The target is the lipoic acid-binding regulatory protein from Syntrophus.

Target sequence: MNDRMFVHPLYAKPNVEYPCRWIYKVIGIDREQILLAIEEVMQQRPCEIRYSRSSAKGKYHSFSLEMTLHSDDQRLSIYEALMRHPAVRIVL

Starting antibody Fv, numbered sequentially along each chain: VH: QVQLVQSGAEVKKPGASVKVSCKASGYTLRAYYINWVRQAPGQGLEWIGWIMAKKRKTKYNEKFKGRVTMTRDTSISTAYMELSRLRSDDTAVYYCATLSKLLENATYYWGQGTLVTVSS VL: DIQMTQSPSSLSASVGDRVTITCKASQNIGDELAWFQQKPGKAPKALIYSPDTLWSGVPSRFSGSGSGTDFTLTISSLQPEDFATYYCQQTLDYPRTFGQGTKLEIK

The predicted pose of the binder on its target:
């Protein structure tokens, strides 16, 4: 049984029309390991990655991962792969 | 700006090996994939494989498995492709290529190509 | 392996013409298709991915479309610098495979 009972931000977004440009915020503690995580999930799929910022105390780092999505399944599959990666704490 | 510079042309005899280098500048190899693609004279493009520099992971086209080895030296930002037991139909221009995903210049970057000629 | 078949193998057109090149995959590849341009003696240059998104710096006269198995590259108003060979590539599965190429000659 998966955890679909939670109102997850991605599951709560109605009426996404595809194809669309989508931005994930990928947050973790180790800047280089977050980037590597994104590379492992995306492999060589085209996307644009931008460092966003660290938290005020420098503990957390955020990357923006921007890409064109073509379905809900793709959107959620990428989200779940990012969330499962040990270097990733939060995906928004 | 990403730039890939490859080693010079080589002439080899059948049965020999060749090792082509691909030096990257404008980014580090630690986070990126380097693909290798070849093109025989007058022919189309053929994917050989890739190496993920940070993890020493590789993926080879089964056609070349057992004859191809991809390595890297991150201290000099250089990837290598070695092809062994050369045959005349291995004559081709060999390219390295990488996708830069960081914003500003996100695109594929290609080396200039390395001609490898295999003849007796 | 996923086979990529391009049509036509070659064509001639005049400056200003609209040119369409097709690429057919041997199985459904969704949107995992890219287009490359190669001029004689040069490395390929990436044009399009996913299969309708232009890479930065690619002129807007280039466009791509399609999904599943049938894809097209269109040049809306052909320019002299567009003389080249064009390749499609599927990016869904390994080995990565290219179409055989389409040589575009300008009259």
């Amino acid at each position: 049984m998966n955890d679909r009972m939670f109102v997850h931000p991605l599951y709560a977004k109605p009426n996404v029309e595809y194809p669309c440009r989508w931005i994930y915020k990928v947050i973790g503690i180790d800047r280089e390991q977050i980037l590597l995580a994104i590379e492992e999930v995306m492999q060589q799929r085209p996307c644009e990655i931008r460092y966003s910022r660290s938290s005020a105390k420098g503990k957390y780092h955020s990357f923006s991962l921007e890409m064109t999505l073509h379905s809900d399944d793709q959107r959620l599959s990428i989200y779940e792969a990012l969330m499962r990666h040990p270097a990733v704490r939060i995906v928004l | 700006q990403v730039q890939l510079v490859q080693s010079g042309a080589e002439v080899k005899k059948p049965g020999a090996s060749v090792k082509v280098s691909c030096k990257a500048s404008g980014y580090t190899l630690r986070a990126y994939y380097i693909n290798w693609v070849r093109q025989a004279p007058g022919q189309g493009l053929e994917w050989i494989g890739w190496i993920m520099a940070k993890k020493r992971k590789t993926k080879y086209n089964e056609k070349f498995k057992g004859r191809v080895t991809m390595t890297r030296d991150t201290s000099i930002s250089t990837a290598y492709m070695e092809l062994s037991r050369l045959r005349s139909d291995d004559t081709a221009v060999y390219y390295c290529a990488t996708l830069s995903k960081l914003l500003e210049n996100a695109t594929y970057y290609w080396g200039q190509g390395t001609l490898v000629t295999v003849s007796s | 392996d996923i086979q990529m078949t391009q049509s036509p193998s070659s064509l001639s057109a005049s400056v200003g013409d609209r040119v369409t090149i097709t690429c057919k995959a041997s199985q459904n590849i969704g949107d995992e298709l890219a287009w490359f341009q190669q001029k004689p003696g040069k490395a390929p240059k990436a044009l399009i991915y996913s299969p309708d998104t232009l890479w930065s710096g690619v002129p807007s006269r280039f466009s791509g479309s399609g999904s599943g198995t049938d894809f097209t590259l269109t040049i809306s108003s052909l320019q002299p610098e567009d003389f080249a060979t064009y390749y499609c590539q599927q990016t869904l599965d390994y080995p990565r495979t290219f179409g055989q190429g389409t040589k575009l000659e300008i009259k």

Every structure and outcome here is a computer prediction, and none has been measured in a lab.

In the first trial, variant heavy K101N, set against the starting design, shows a predicted gain in affinity. In CDR-H3, the lysine forms a salt bridge with target E39 and hydrogen-bonds to the Q43 backbone. Asparagine gives those up and hydrogen-bonds to the target's C47 backbone, keeping the packing on C47 and I49 and the main-chain pairing with I49. A short polar side chain seems to suit this exposed backbone, and N101 is carried forward.

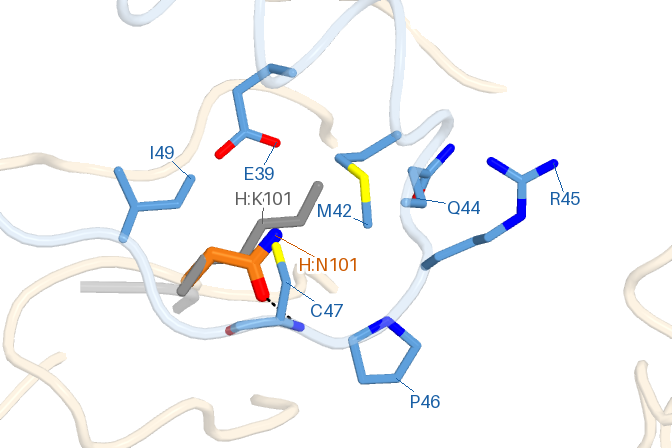
Heavy K101N near target E39, C47 and I49, with the old side chain gray, the new one orange and target residues blue. Throughout, dashed lines are the polar contacts of just the one model drawn; only those that persist from model to model count as bonds in the text.

Heavy Y32V, Y33Q, K54R and K55H together are expected to weaken the complex greatly. Before replacement, these CDR-H1 and CDR-H2 residues cover the target helix: the tyrosines lie against L36, E39 and Q44, while the lysines pair with E32 and E40. The variant has no reliable pose. Losing aromatic surface and a positive charge could both matter.

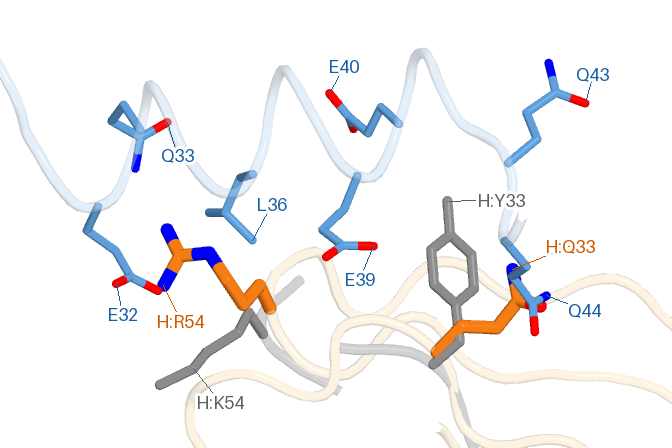
Heavy K54R and Y33Q overlaid on the earlier pose, near target E32, L36, E39 and Q44.

When it comes to heavy M52Y, L103I and E104Q with light E32N, predicted binding gets much worse. Heavy M52 rests on target E40 and light E32 forms a salt bridge with target R45, whereas the two CDR-H3 residues only graze the target. With no dependable pose afterward, crowding at heavy 52 and the missing charge pair are only suspects.

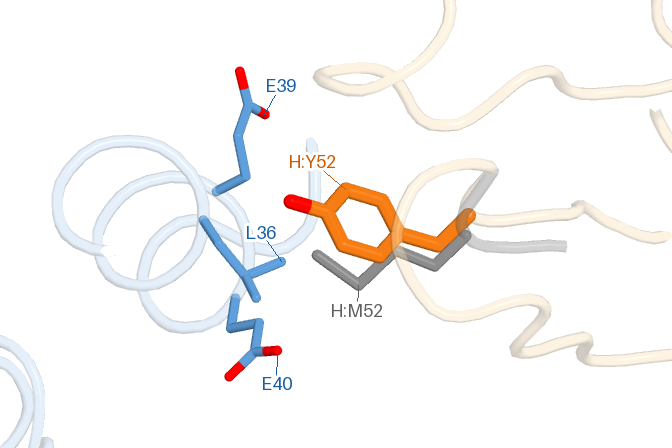
Heavy M52Y beside target L36, E39 and E40.

The heavy L99Y replacement badly hurts predicted binding. This CDR-H3 leucine sits against target Q44, and with tyrosine the complex cannot be placed confidently. The spot probably has too little room for a large, rigid ring.

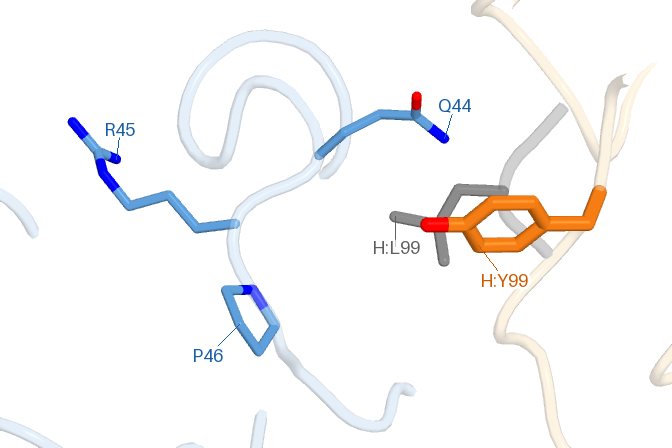
Heavy L99Y beside target Q44, R45 and P46.

Following heavy A31L and A106P, predicted affinity increases over the best design so far. Heavy 31, in CDR-H1, makes no lasting contact either way. In CDR-H3, A106 only brushes target C47, while proline settles against target P46 and may also stiffen the loop. That is the likelier explanation, but the two are not separated, and both are kept.

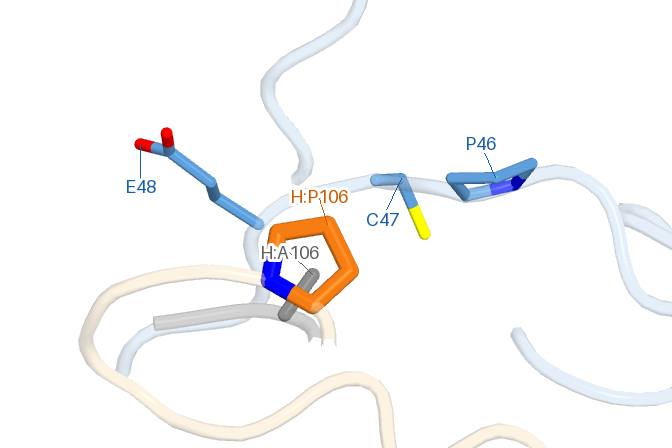
Heavy A106P beside target P46, C47 and E48.

Variant light G30Y shows essentially no change in predicted affinity. Neither glycine nor tyrosine at this CDR-L1 position holds a contact with the target, so the ring adds nothing evident and G30 stays.

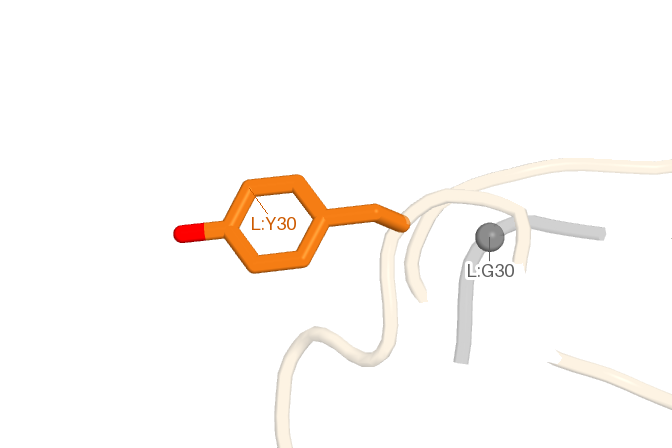
Light G30Y, with no target residue close enough to draw.

Light T53R is expected to weaken the complex severely. The CDR-L2 threonine has no steady target contact, yet arginine leaves the complex without a trustworthy pose. The contacts do not explain this, beyond suggesting that the long, charged side chain is hard to accommodate in this particular design.

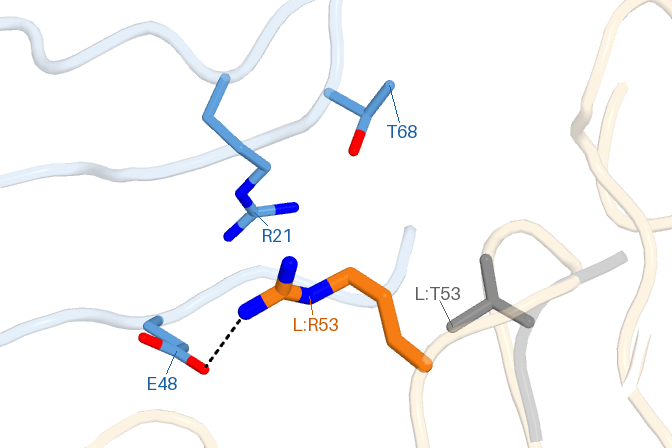
Light T53R near target R21, E48 and T68.

With heavy Y32H and N105P, predicted binding stays about where it is. Heavy Y32 spans target L35, L36 and E39, but the smaller, more polar histidine reaches only E39. CDR-H3 position 105 skims target E48 either way, and light D31 loses its hold on target H70. These losses carry no clear net cost, and neither replacement is adopted.

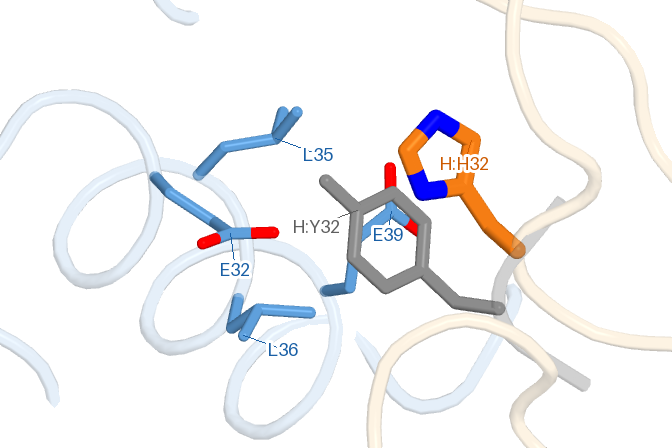
Heavy Y32H beside target L35, L36 and E39.

Combining heavy L102H and E104G with light G30Y and D31S helps predicted binding. In CDR-H3, position 102 still just touches target I49, and G104 now lightly meets target E48, I49 and R50. Light Y30 remains out of contact, while light S31 leans on target H70 without the aspartate's hydrogen bond. Elsewhere, heavy M52 gains target L36 and light R96 hydrogen-bonds to the target's Q43 backbone. Removing two acidic groups may ease the approach to a glutamate-rich surface, though no single replacement can be credited. All four go forward.

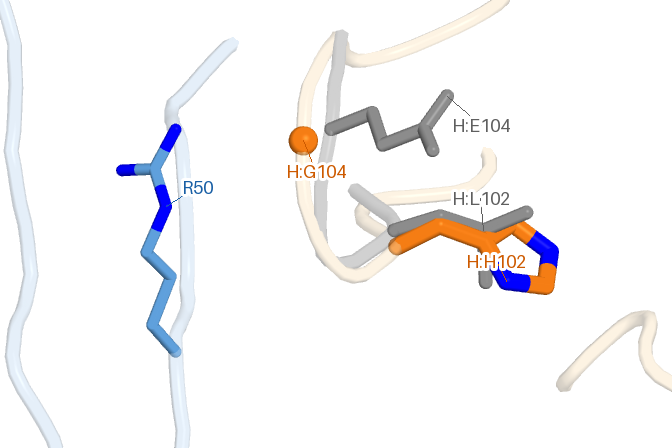
Heavy L102H and E104G near target R50.

After heavy Y32E and P106Y with light Y49F and S50D, predicted affinity falls far below that of the best design so far. The original residues touch the target's helix (heavy Y32), P46 (heavy P106 and light framework Y49) and H70 (light S50). No credible pose remains. Glutamate near target E39 would plausibly be repelled, and tyrosine at heavy 106 may be too bulky.

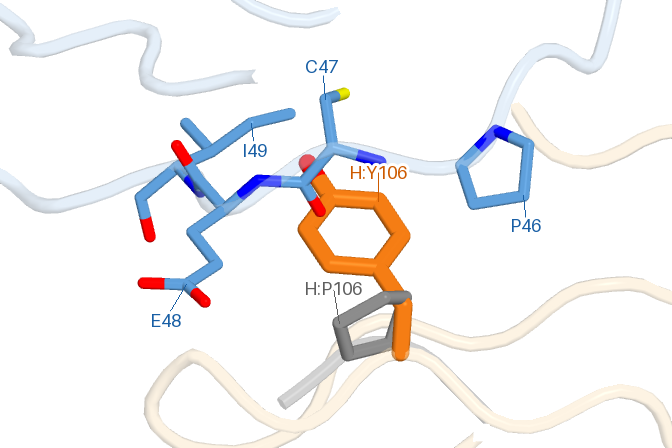
Heavy P106Y overlaid on the earlier pose, beside target P46, C47, E48 and I49.

Variant heavy Y33N with light Y49R shows a large predicted loss in affinity. Heavy Y33 lies across target E39 and Q44, and light Y49 against target P46. The variant's pose is unresolved, but trading both rings for polar groups probably removes broad packing surfaces on each side of the target loop.

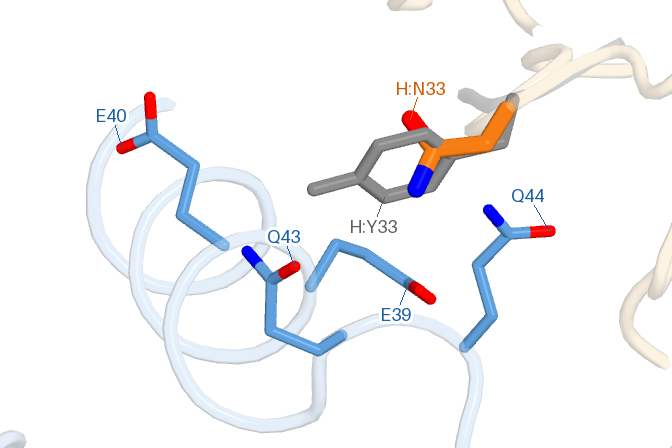
Heavy Y33N overlaid on the earlier pose, near target E39, Q43 and Q44.

Heavy Y32L and P106D with light E32R and D52E are expected to weaken the complex sharply, and they yield no reliable pose. They replace residues that pack on the target's helix and P46, pair with its R45 and hydrogen-bond to its H70, respectively. Light E32R would turn a salt bridge into two facing arginines, a likely liability, although the other replacements may contribute.

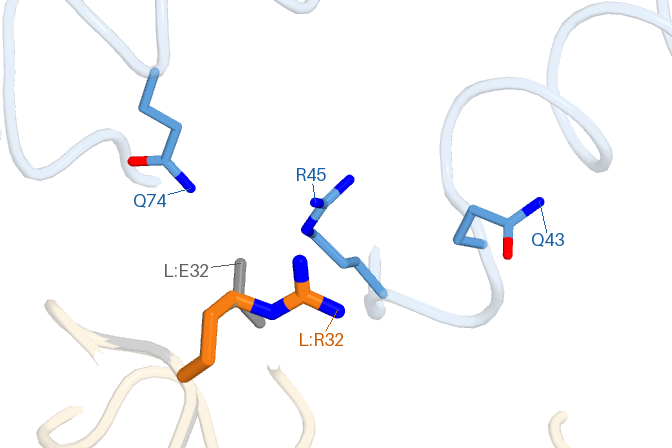
Light E32R overlaid on the earlier pose, near target Q43, R45 and Q74.

As for heavy Y32F with light Y49L, predicted binding gets worse. Light L49 still packs against target P46, but heavy F32 keeps none of the tyrosine's steady contacts with target L35, L36 and E39. The hydroxyl may help seat that ring, though the smaller residue at light 49 could also be responsible.

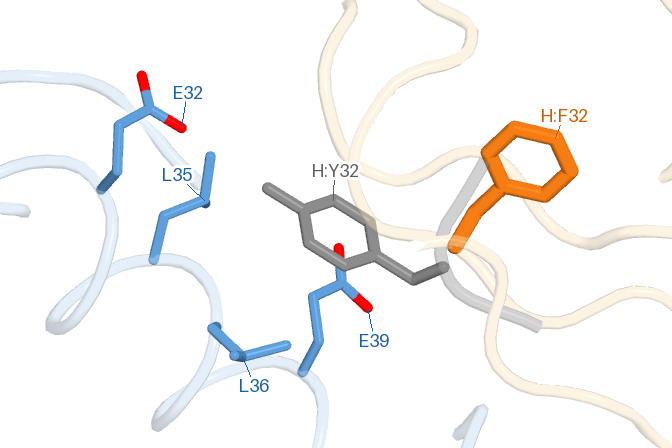
Heavy Y32F near target L35, L36 and E39.

The heavy L99E and light R96K pair hurts predicted binding heavily. Heavy L99 nestles against target Q44 and P46, and R96 in light CDR-L3 donates a hydrogen bond to the target's Q43 backbone. The variant cannot be confidently positioned. Glutamate may bury a charge in a snug nonpolar spot, and lysine may not reproduce the arginine's bond.

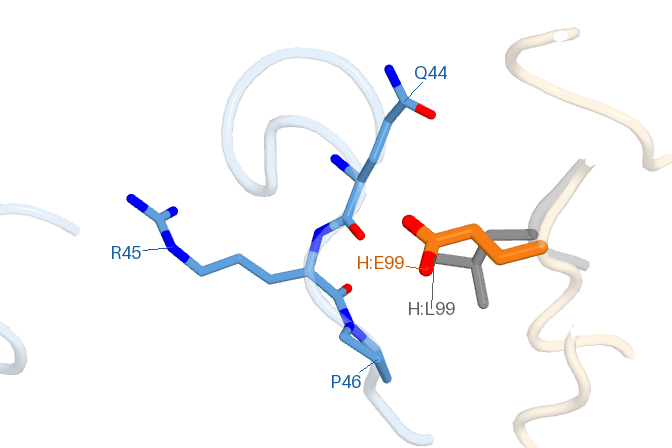
Heavy L99E overlaid on the earlier pose, beside target Q44, R45 and P46.

Following heavy G104P and light T53R, predicted affinity rises above that of the best design so far. Heavy P104 drops the glycine's faint contacts. Light R53, unlike the threonine, reaches the target, forming a salt bridge with E48 and packing on R21 despite their like charges. Heavy Y33 and W50 gain target Q43, and heavy L99 adds a backbone hydrogen bond to target Q44. Meanwhile, heavy M52 and K55 leave target L36, and heavy P106 leaves target P46. Since T53R alone fares badly in an earlier design, its value apparently depends on P104, the intervening replacements, or both. The pair is kept.

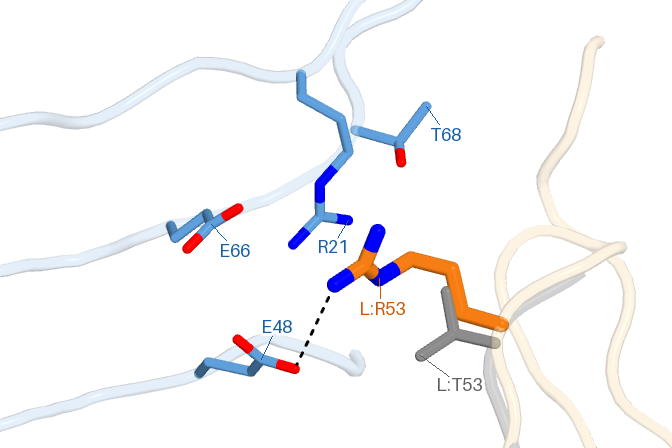
Light T53R near target R21, E48 and E66, with the old binder overlaid on the new pose.

Variant heavy K54H with light P51A, T91S and L92K shows a predicted loss in affinity. Heavy 54 stays on target L36, and light 51 makes no contact either way. In light CDR-L3, S91 only skims target P46, where threonine packs properly, and K92 loses a slight touch on target H70. Heavy L103 gains contacts with target I49 and R50, but heavy Y32 lets go of target L35 and E39. The thinner packing on the target's loop and helix may outweigh that gain.

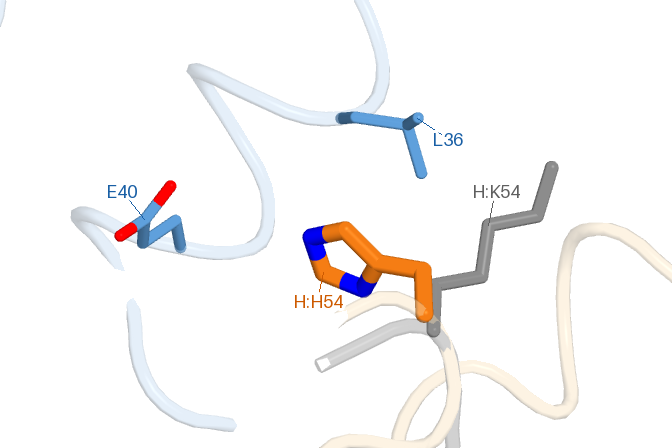
Heavy K54H beside target L36 and E40.

Heavy N105P alone is expected to weaken the complex. Neither residue holds a target contact here, so the contacts offer no explanation. The replacement is tolerated alongside heavy Y32H in an earlier design, but now it makes three consecutive prolines, which may constrain CDR-H3 too much.

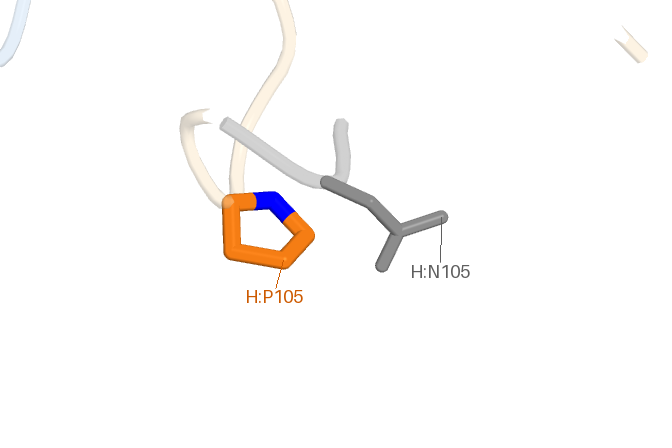
Heavy N105P, with no target residue close enough to draw.

The best design overall comes from the trial of heavy G104P and light T53R, and it is predicted to bind far better than the start, with a confidently modelled interface. Relative to the start, it carries heavy A31L, K101N, L102H, E104P and A106P, plus light G30Y, D31S and T53R.

Final sequence: VH: QVQLVQSGAEVKKPGASVKVSCKASGYTLRLYYINWVRQAPGQGLEWIGWIMAKKRKTKYNEKFKGRVTMTRDTSISTAYMELSRLRSDDTAVYYCATLSNHLPNPTYYWGQGTLVTVSS VL: DIQMTQSPSSLSASVGDRVTITCKASQNIYSELAWFQQKPGKAPKALIYSPDRLWSGVPSRFSGSGSGTDFTLTISSLQPEDFATYYCQQTLDYPRTFGQGTKLEIK

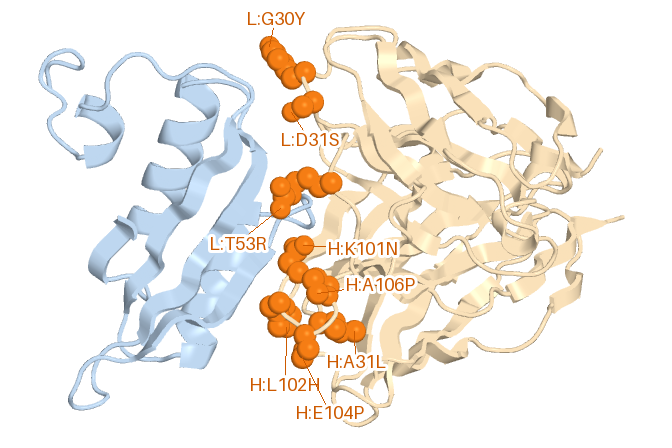
The whole final complex, with the target pale blue, the binder pale orange and side chains that differ from the start as orange spheres.

The predictions favor a binder that surrounds the target's Q43 to C47 loop. That means a compact nonpolar leucine at heavy 99, a short hydrogen-bonding asparagine at heavy 101, and heavy N35 bonding to target Q44. Light Y49, W55 and T91 pack around target P46, while heavy W50 and light Y94 meet target Q43. Along the target helix, the favored design has tyrosines at heavy 32 and 33, heavy H102 against target L35, and positive charges at heavy 30 and 55 facing target E32 and E40. Arginine at light 53 can pair with target E48, but is favored only alongside the other final replacements.

The predictions argue against a bulky ring at heavy 99 and a run of three prolines in CDR-H3. Less certainly, because these come from combined replacements, they discourage acidic residues at heavy 32, 99 or 106, removing the negative charge at light 32, and stripping the rings from heavy 33 and light 49.